Q: What chemical problem does this site on secreted Ly-6/uPAR domain-containing protein 2, from Vulpes, pose for a nanobody? Greasy side chains sit beside threonines, a lysine, a tyrosine and stretches of exposed backbone, so a binder has to bury hydrophobic surface without leaving polar groups unsatisfied. These are the two chains, each numbered sequentially from its first residue.
Target: MRLLLGLLLAAALSLEPARALSCHQCKGFGGCLHPSTCPWGSNYCVSIATRVPFSVIDMPLVTKSCYSGCPDIATLGLGPHVSIVCCQFSLCNTD
Starting nanobody: EVQLVESGGGVVQPGGSLRLSCVASRINVEMSLMAWYRQTPGNQRDWLATILHAGVTNYADSVKGRFTVSRDNAKNTVYLQMNSLRPEDTALYYCRDAFTNYWGQGTLVTVSS

Backbone model:
């Protein structure tokens, strides 16, 4: 029983490169959660939070999605009003 | 494979205007971070503008107030409206999807008399 469970866990870990990543994919002020399966080739779950200028809603707009990479924030001219968080396991891009 | 196609470049007099377009395939511009860059001979590509998911924009100081980035989600297209053009704006202009290494072929803008 324990040996069979250990073999199943090991097999699941060794098959991880073949599994599709799942991430939250959504938009919402203050945050959102919406589990979804990513396209093949997605390596990251990403959460982007920004304060929308001239908005009557005074809270950040959060956008979550799957991406093939995590961008280098320094190369994009992003100001202090934008944050990007990347992570690499399924549904890790929580609020 | 992601494909980005820039267009709208040309020759224009100082003080003139152009609108550049970047049509994207196999990515959704609404759900990506799209940015514009330009390159003069012998120099690295300079960042100009970024448009975020919410339509929030940011600009380099050199173009702030003269250039406007926008997007049309139905056409999967990003635009760069360039006003009050100067000879130093002469360059090859590129759009980029910030999450990938994909760049367009570039569109040439020449500002001269």
């Amino acid at each position: 029983m324990r040996l069979l469970l250990g073999l199943l866990l090991a097999a699941a870990l060794s098959l991880e490169p073949a599994r599709a990543l799942s991430c939250h994919q959504c938009k919402g002020f203050g945050g959102c959660l919406h589990p979804s399966t990513c396209p093949w080739g997605s390596n990251y779950c990403v959460s982007i939070a920004t304060r929308v200028p001239f908005s009557v809603i005074d809270m950040p707009l959060v956008t979550k999605s799957c991406y093939s990479g995590c961008p280098d924030i320094a190369t994009l001219g992003l100001g202090p009003h934008v944050s990007i968080v990347c992570c690499q396991f399924s549904l890790c891009n929580t609020d | 494979e992601v494909q980005l196609v820039e267009s709208g470049g040309g020759v224009v007099q100082p003080g003139g205007s152009l609108r550049l377009s970047c049509v994207a395939s196999r990515i959704n511009v609404e759900m990506s971070l799209m940015a514009w860059y330009r390159q003069t001979p012998g120099n690295q590509r300079d960042w100009l503008a970024t448009i975020l998911h919410a339509g929030v924009t940011n600009y380099a100081d050199s173009v702030k107030g003269r250039f406007t980035v926008s997007r049309d989600n139905a056409k999967n297209t990003v635009y760069l409206q360039m006003n009050s053009l100067r000879p130093e704006d002469t360059a090859l202009y590129y759009c980029r999807d910030a999450f990938t290494n994909y760049w367009g072929q570039g569109t040439l803008v020449t500002v001269s008399s």

A: The target's Ile48, Leu76, Leu78 and Val82 offer hydrophobic surface, its Thr50 and Thr63 offer polar groups, and its Lys27 carries a positive charge. The starting nanobody meets them with all three CDR loops and two framework residues. Its Tyr37 and Thr50 use their side chains to hydrogen-bond to the backbone of the target's Thr75 and Leu76, while its Trp47 lies against Leu76 and Gly77. All the structures are computed models, and every effect comes from comparing the interface scores that a structure predictor gives the designs, not from a measurement.

Q: Take CDR2 first. Leu52 of the binder rests on the target's Thr50, Leu78 and Val82. What does L52D do?

A: The mutant is expected to be a stronger binder than the starting design, so Asp52 is carried forward. The leucine's hydrophobic contacts give way to a hydrogen bond with the target's Thr50. Next door, the binder's His53 gains contact with Ala49 and hydrogen bonds to Lys27 and to the backbone of Leu61, while Asn58 loses its bond to the backbone of Gly77. A likely reason is that a polar side chain suits the threonine better than leucine does.

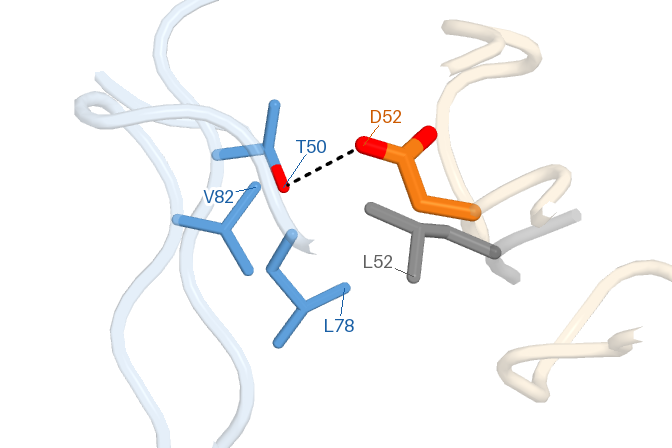
In this close-up of L52D, the old side chain is gray, the new one orange, and the target's Thr50, Leu78 and Val82 are blue. In every panel, a dashed line is a polar contact in that particular model; the discussion ignores those that don't recur across predictions.

Q: At the CDR1 end, the binder's Glu30 forms a salt bridge with the target's Lys27. What if it is shortened by one carbon, E30D?

A: This mutant performs about the same as the incumbent in silico, and Glu30 stays. Asp30 is no longer seen in a salt bridge; its backbone hydrogen-bonds to Lys27 instead. The acid is still there, so the charge facing the lysine is unchanged, which may be why so little moves.

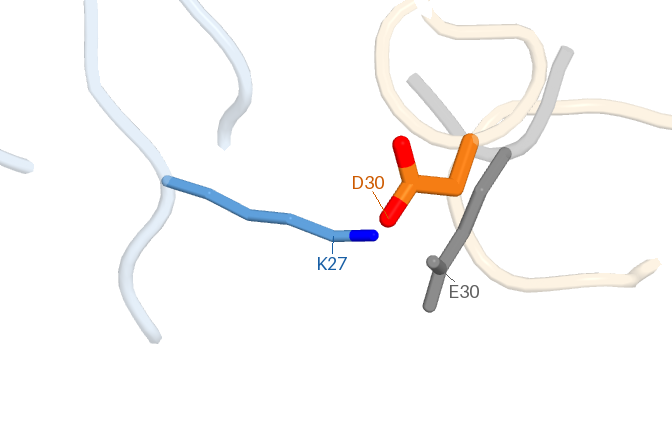
Close-up of E30D, with the target's Lys27.

Q: Now a double mutant, L33H/A54E. Leu33 in CDR1 packs against the target's Ile48, Leu78 and Ile84, and Ala54 in CDR2 against its Thr50. How does it fare?

A: It is expected to be a much weaker binder than the incumbent. Neither His33 nor Glu54 is placed with confidence, so there are no reliable new contacts to describe. One mutation puts a more polar ring among hydrophobic residues, and the other puts a larger, charged chain where a methyl group sat. Either could be costly, and the pair can't say which is.

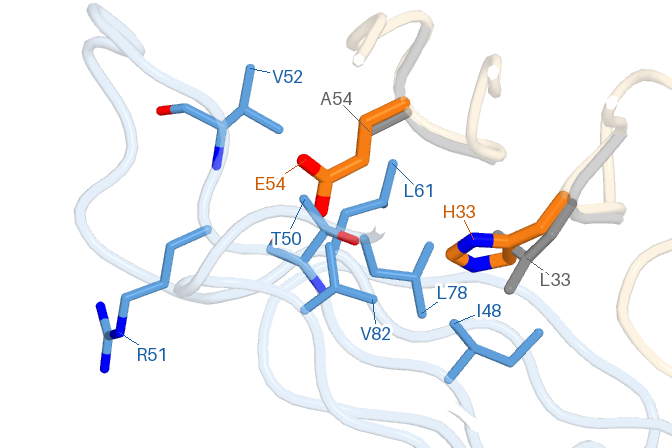
Close-up of L33H/A54E, laid onto the earlier design's pose, with target residues including Ile48, Thr50, Leu61 and Leu78.

Q: What about exchanging one hydrophobic residue for another at two places, L33M/F99L? Phe99, in CDR3, lies against the target's Val46, Ile48, Tyr67 and Pro71.

A: The double mutant underperforms the incumbent in silico, though by less than the previous one. Again the model gives no confident placement for either new side chain. Hydrophobic character is kept at both positions, so its loss can't be the explanation. The contacts don't show what is, or which mutation matters more.

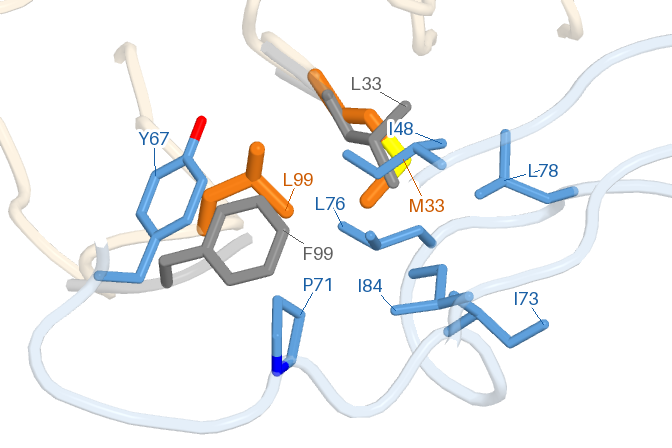
Close-up of L33M/F99L, with target residues including Ile48, Tyr67, Pro71 and Leu78.

Q: Back to position 52, where Asp52 now hydrogen-bonds to the target's Thr50. What does the uncharged D52T do?

A: No real change is expected, and the incumbent keeps its aspartate. Thr52 packs against the target's Thr50 rather than hydrogen-bonding to it. Elsewhere, the backbone of the binder's Met31 picks up a hydrogen bond to Thr63, while His53 loses its backbone bond to Lys27. The negative charge therefore seems dispensable here, and a small, partly polar side chain may be enough.

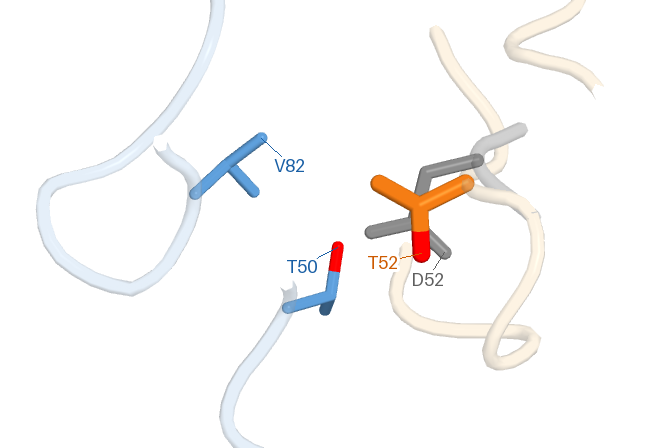
Close-up of D52T, with the target's Thr50 and Val82.

Q: In CDR3, consider A98R/F99D. Ala98 touches the target's Leu76, and Phe99 still covers its group of Val46, Ile48, Tyr67 and Pro71.

A: This mutant is expected to bind far more weakly than the incumbent. Both new side chains lack a confident position, so the old contacts have no dependable replacement. Putting two charged groups beside largely hydrophobic neighbours is a plausible cause, but the mutations were made together and the blame can't be divided.

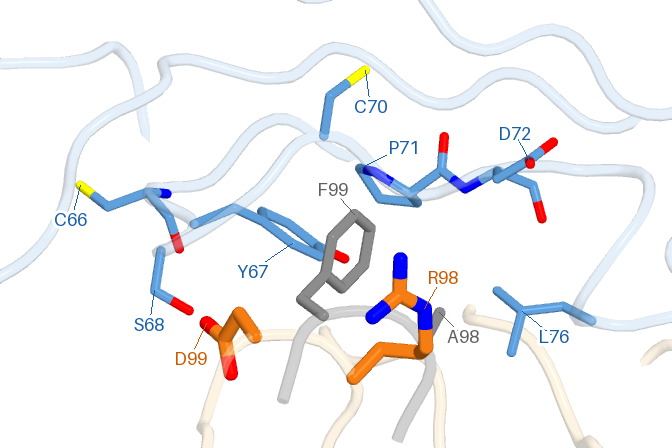
Close-up of A98R/F99D, with target residues including Tyr67, Ser68, Pro71 and Leu76.

Q: Met31 in CDR1 packs against the target's Cys26, Lys27 and Thr63. What happens when most of that side chain is removed, in M31S?

A: Predicted binding hardly shifts, and Met31 is retained. The methionine's packing disappears, and Ser31 instead makes a backbone hydrogen bond to the target's Tyr67. Asp52 and Ala54 also settle against Thr50 and Leu61. The side chain at 31 apparently contributes little that the loop can't make up in other ways.

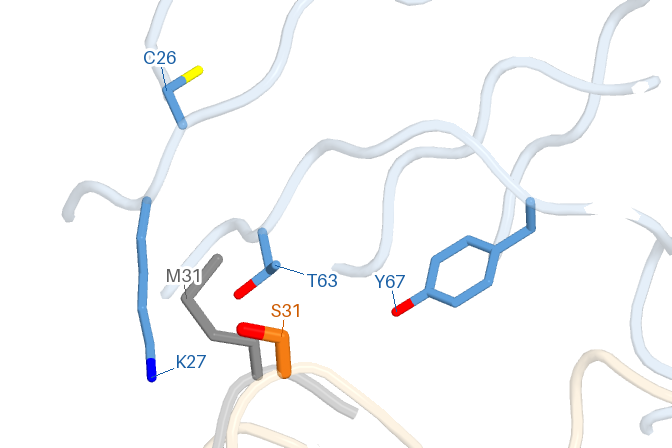
Close-up of M31S, with the target's Cys26, Lys27, Thr63 and Tyr67.

Q: The next mutant is F99S/T100I. It takes the large aromatic ring out of CDR3 and puts a hydrophobic residue at position 100, where the threonine has no steady contact with the target. What is the result?

A: It outperforms the incumbent in silico by a wide margin, and both mutations are carried forward. Ser99 gives up the contacts with Val46, Ile48 and Pro71, keeps touching the target's Tyr67, and forms a backbone-to-backbone hydrogen bond with Ser68. Ile100, like the threonine before it, has no steady contact with the target. Perhaps the small serine lets the loop sit closer to the target's backbone, but this pair alone doesn't show how the gain is shared.

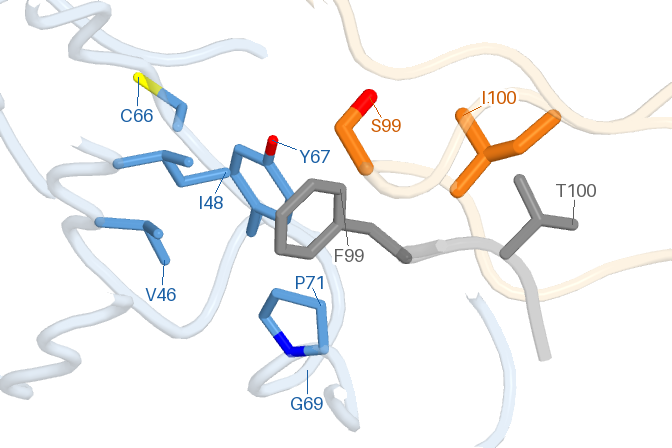
Close-up of F99S/T100I, with target residues including Val46, Ile48, Tyr67 and Pro71.

Q: The background has changed, so E30D is worth asking about again. Glu30 now has both a salt bridge and a backbone hydrogen bond to the target's Lys27.

A: The answer is the same as before: the mutant and the incumbent are predicted to be about equal. Asp30 keeps the backbone hydrogen bond and loses the salt bridge. That suggests the salt bridge adds little, and Glu30 remains.

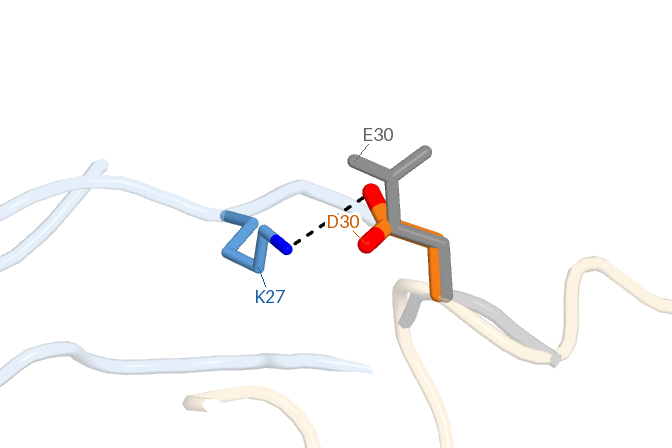
Close-up of E30D in the newer background, with the target's Lys27.

Q: Thr52 showed what a neutral side chain does at that position. What about a positive one, D52K?

A: The mutant is expected to be a far weaker binder. Asp52 both hydrogen-bonds to and packs against the target's Thr50, whereas Lys52 has no confident position. Since threonine was tolerated, losing the negative charge is unlikely to be the whole problem. The lysine's length, its positive charge or both may be what the site resists.

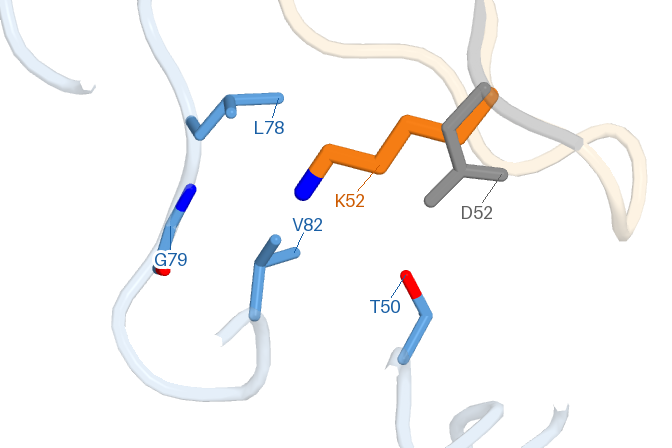
Close-up of D52K, laid onto the earlier design's pose, with the target's Thr50, Leu78, Gly79 and Val82.

Q: At the far end of CDR2, Asn58 packs against the target's Gly77, close to hydrophobic Leu78. What does N58L do?

A: It does far worse than the incumbent in silico, even though Leu58 finds new contacts with the target's Thr50 and Leu78. Those come with losses nearby: the binder's His53 no longer packs against Lys27, nor Ala54 against Thr50. The larger hydrophobic side chain may disturb its neighbours more than it helps.

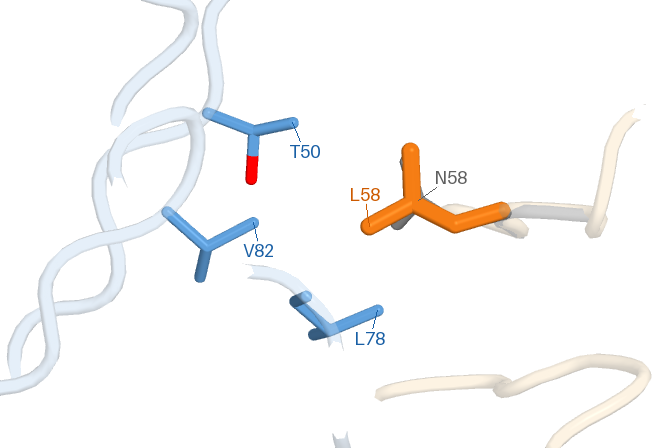
Close-up of N58L, the old binder laid onto the new pose, with the target's Thr50, Leu78 and Val82.

Q: S99F restores the original aromatic ring at 99 while leaving Ile100 in place. How does that compare?

A: The mutant is expected to be much weaker than the incumbent. This happens although Phe99 regains Val46, Ile48, Tyr67 and Pro71, adds Ile84, and has backbone hydrogen bonds to the target's Ser68 and Gly69. Counting contacts would suggest the opposite result, so they don't explain it. The comparison does isolate position 99: with Ile100 present, serine is strongly preferred to phenylalanine. What T100I does by itself remains unknown.

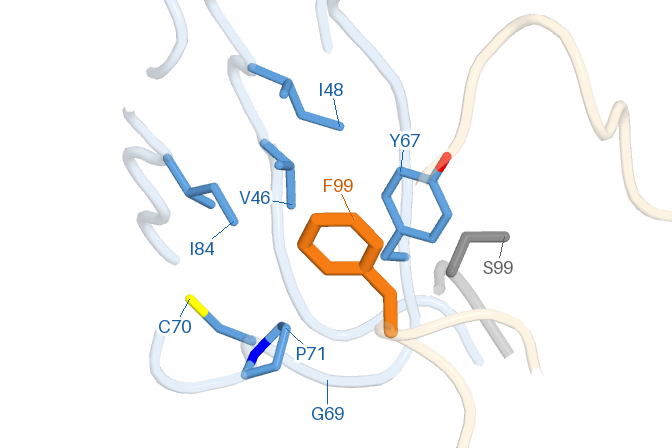
Close-up of S99F, with target residues including Val46, Ile48, Tyr67, Pro71 and Ile84.

Q: Next, M31Y/N101S. Met31 packs against the target's Cys26 and has a backbone hydrogen bond to Thr63, while Asn101 in CDR3 only grazes Ser68.

A: This pair sharply underperforms the incumbent in silico. Tyr31 keeps the backbone hydrogen bond to Thr63 and packs against Lys27 instead of Cys26. Ser101 grazes Ser68 just as the asparagine did. Such modest changes don't account for so large a drop, and the two mutations can't be separated.

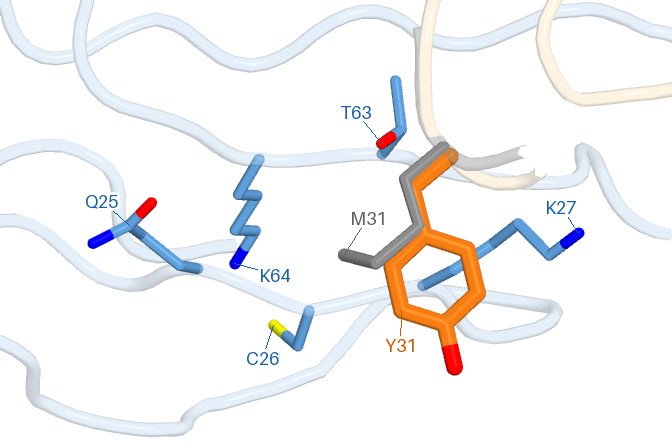
Close-up of M31Y, from the double mutant M31Y/N101S, with the target's Gln25, Cys26, Lys27, Thr63 and Lys64.

Q: Is any acid needed opposite the target's Lys27? E30I removes the charge altogether.

A: Apparently not: the mutant is predicted to match the incumbent, which keeps its glutamate. The salt bridge is gone, but the backbone of Ile30 still hydrogen-bonds to Lys27. That backbone bond is common to Glu30, Asp30 and Ile30 in this background, which may be why the side chain matters so little.

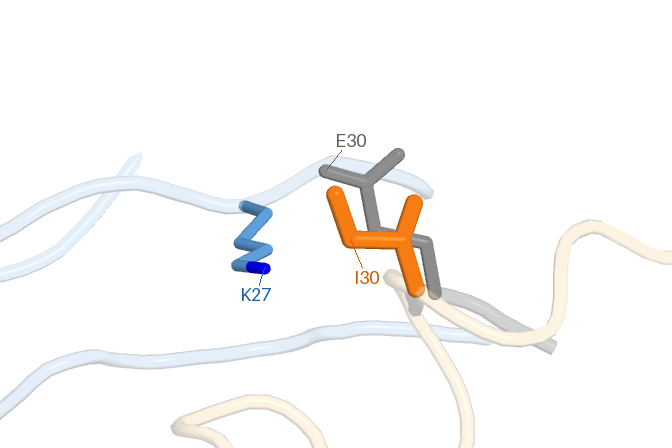
Close-up of E30I, with the target's Lys27.

Q: Position 33 has so far changed only alongside other residues. What does L33V do alone, with Leu33 now packing against the target's Ile48 and Leu78?

A: The mutant is expected to be a stronger binder, and Val33 joins the incumbent. It keeps the contact with Leu78 but loses the one with Ile48, so the listed contacts don't account for the gain. A slightly smaller hydrophobic side chain may simply fit better here.

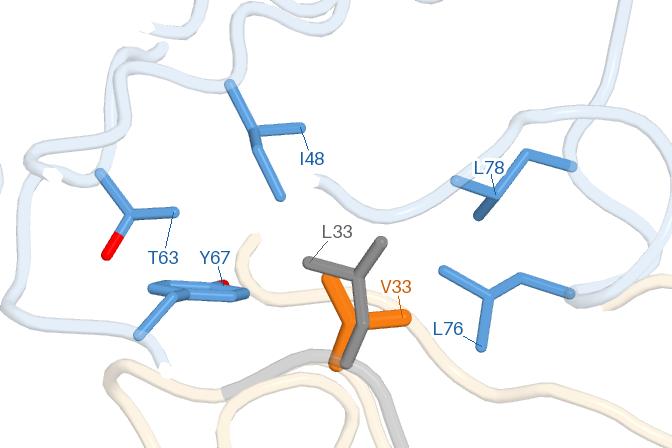
Close-up of L33V, with the target's Ile48, Thr63, Tyr67, Leu76 and Leu78.

Q: Tyrosine combines an aromatic ring with a hydroxyl group. Does S99Y offer the best of both against the target's Tyr67?

A: The prediction says no, with the mutant expected to be far weaker. Tyr99 touches both Tyr67 and Pro71, but the backbone hydrogen bond with Ser68 is lost. In CDR2, Asp52 stops packing against the target's Thr50, and His53 moves from Lys27 to Ala49. As with phenylalanine, the bulk of the ring is the likely difficulty, and a hydroxyl doesn't rescue it.

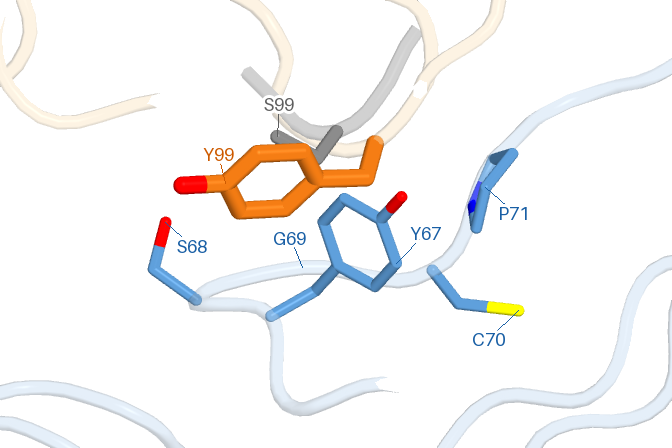
Close-up of S99Y, the old binder laid onto the new pose, with the target's Tyr67, Ser68, Gly69, Cys70 and Pro71.

Q: Then V56F/N58L, both in CDR2. Val56 has only light contact with the target's Thr50 and Pro53, and Asn58 with Gly77, Leu78 and Gly79.

A: It falls far below the incumbent in silico. Contact actually becomes firmer, with Phe56 against the target's Thr50 and Val52, and Leu58 against Leu78. N58L alone was already strongly unfavourable in the previous background, so it may account for much of the drop. The effect of Phe56 can't be read from this pair.

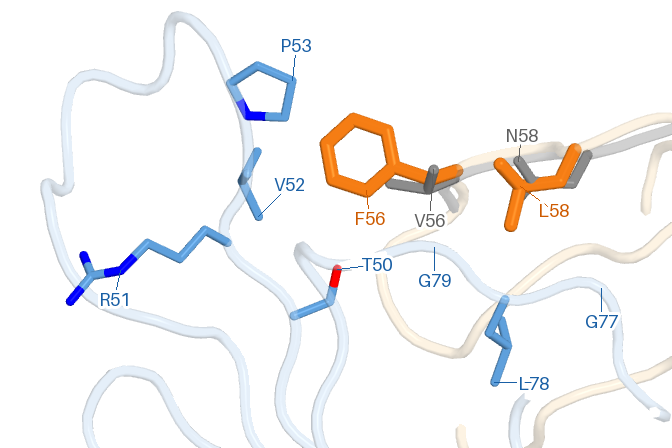
Close-up of V56F/N58L, with target residues including Thr50, Val52, Gly77 and Leu78.

Q: Ala54 packs against the target's Thr50 and Leu61. Would a larger hydrophobic side chain, A54L, cover them better?

A: The mutant is expected to be a much weaker binder, and Leu54 has no confident position. Here the mutation stands alone, so the effect belongs to position 54. The simplest inference is that the site has little room for anything much larger than alanine. That also fits the poor result when Glu54 was paired with His33, though it doesn't prove the cause there.

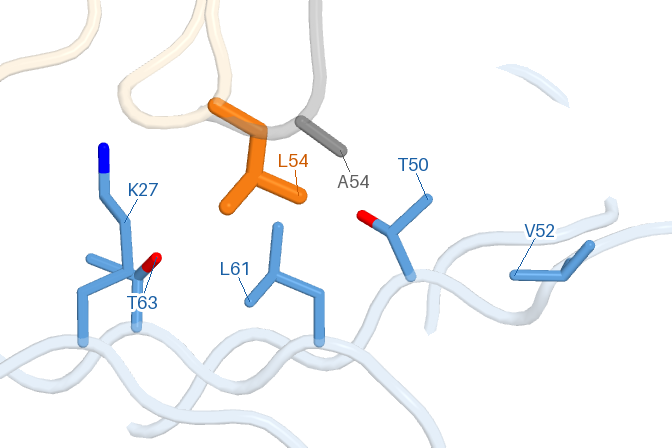
Close-up of A54L, with the target's Lys27, Thr50, Val52, Leu61 and Thr63.

Q: And V56D, which places an acid where valine lightly touches the target's Thr50 and Pro53?

A: This one underperforms the incumbent in silico, plainly but not drastically. Asp56 packs against Pro53, and His53 gains contact with the target's Thr50, while Asp52 and Ala54 both lose theirs with that threonine. A charged group beside a proline has little to pair with, which may be part of the cost.

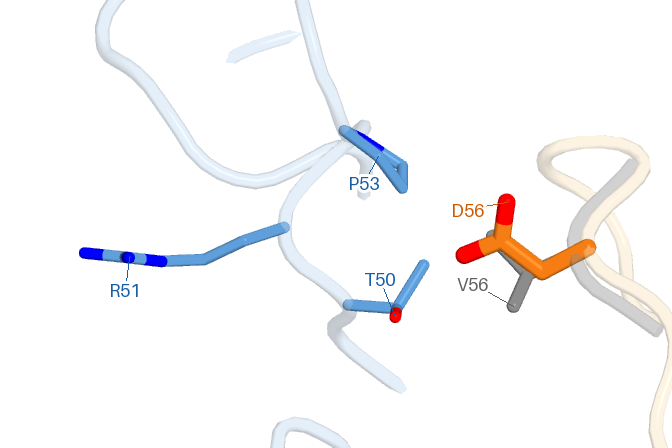
Close-up of V56D, with the target's Thr50, Arg51 and Pro53.

Q: Which design stands at the end, and what holds it in place?

A: The best is the starting nanobody with L52D, F99S/T100I and L33V, and it is expected to be a far stronger binder than the start. In its confidently modelled interface, Val33 packs against the target's Leu78, Asp52 hydrogen-bonds to Thr50, and Ser99 pairs backbone to backbone with Ser68. His53, never mutated, reaches Lys27, Ile48, Leu61 and Thr63. One blemish is the binder's Arg71, which lies near Lys27 with the same charge.
Final design: EVQLVESGGGVVQPGGSLRLSCVASRINVEMSVMAWYRQTPGNQRDWLATIDHAGVTNYADSVKGRFTVSRDNAKNTVYLQMNSLRPEDTALYYCRDASINYWGQGTLVTVSS

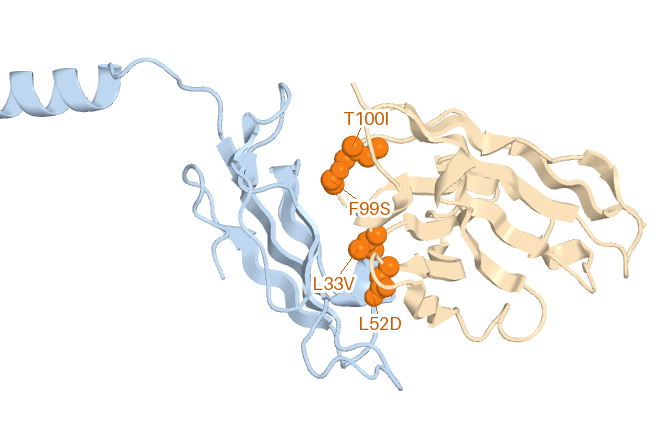
The whole final complex, with the target in pale blue, the binder in pale orange, and the side chains that differ from the start as orange spheres.

Q: So what does this target want from a binder?

A: The predictions favor compact side chains in the middle of the interface, with polar groups where the target offers threonine or open backbone. At 33, facing Leu78, a modest hydrophobic residue is preferred, with valine ahead of leucine; histidine and methionine appeared only in losing pairs. At 52, beside the target's Thr50, aspartate and threonine do about equally well, leucine is weaker and lysine much worse. Position 54 favors alanine over leucine, and glutamate there also lost, though in a pair.

Position 99 is the clearest case. Serine is strongly favored over phenylalanine and tyrosine, while leucine and aspartate were tested only in company. At 58, asparagine is preferred to leucine, and at 56, valine to aspartate. Ala98 suits Leu76 in the model, but its only replacement, arginine, came with a second mutation.

CDR1 is more forgiving near Lys27. Position 30 accepts glutamate, aspartate or isoleucine, and 31 accepts methionine or serine, while tyrosine at 31 failed only as part of a pair. The side chains of Tyr37 and Thr50, which bond to the target's backbone, and those of Trp47 and His53 look worth keeping, though no mutation tested them.

What to avoid is bulk added for the sake of more contact. Phe99 and Leu58 both gained hydrophobic contacts and were still predicted to bind far more weakly, so at this site fit appears to matter more than the amount of surface touched.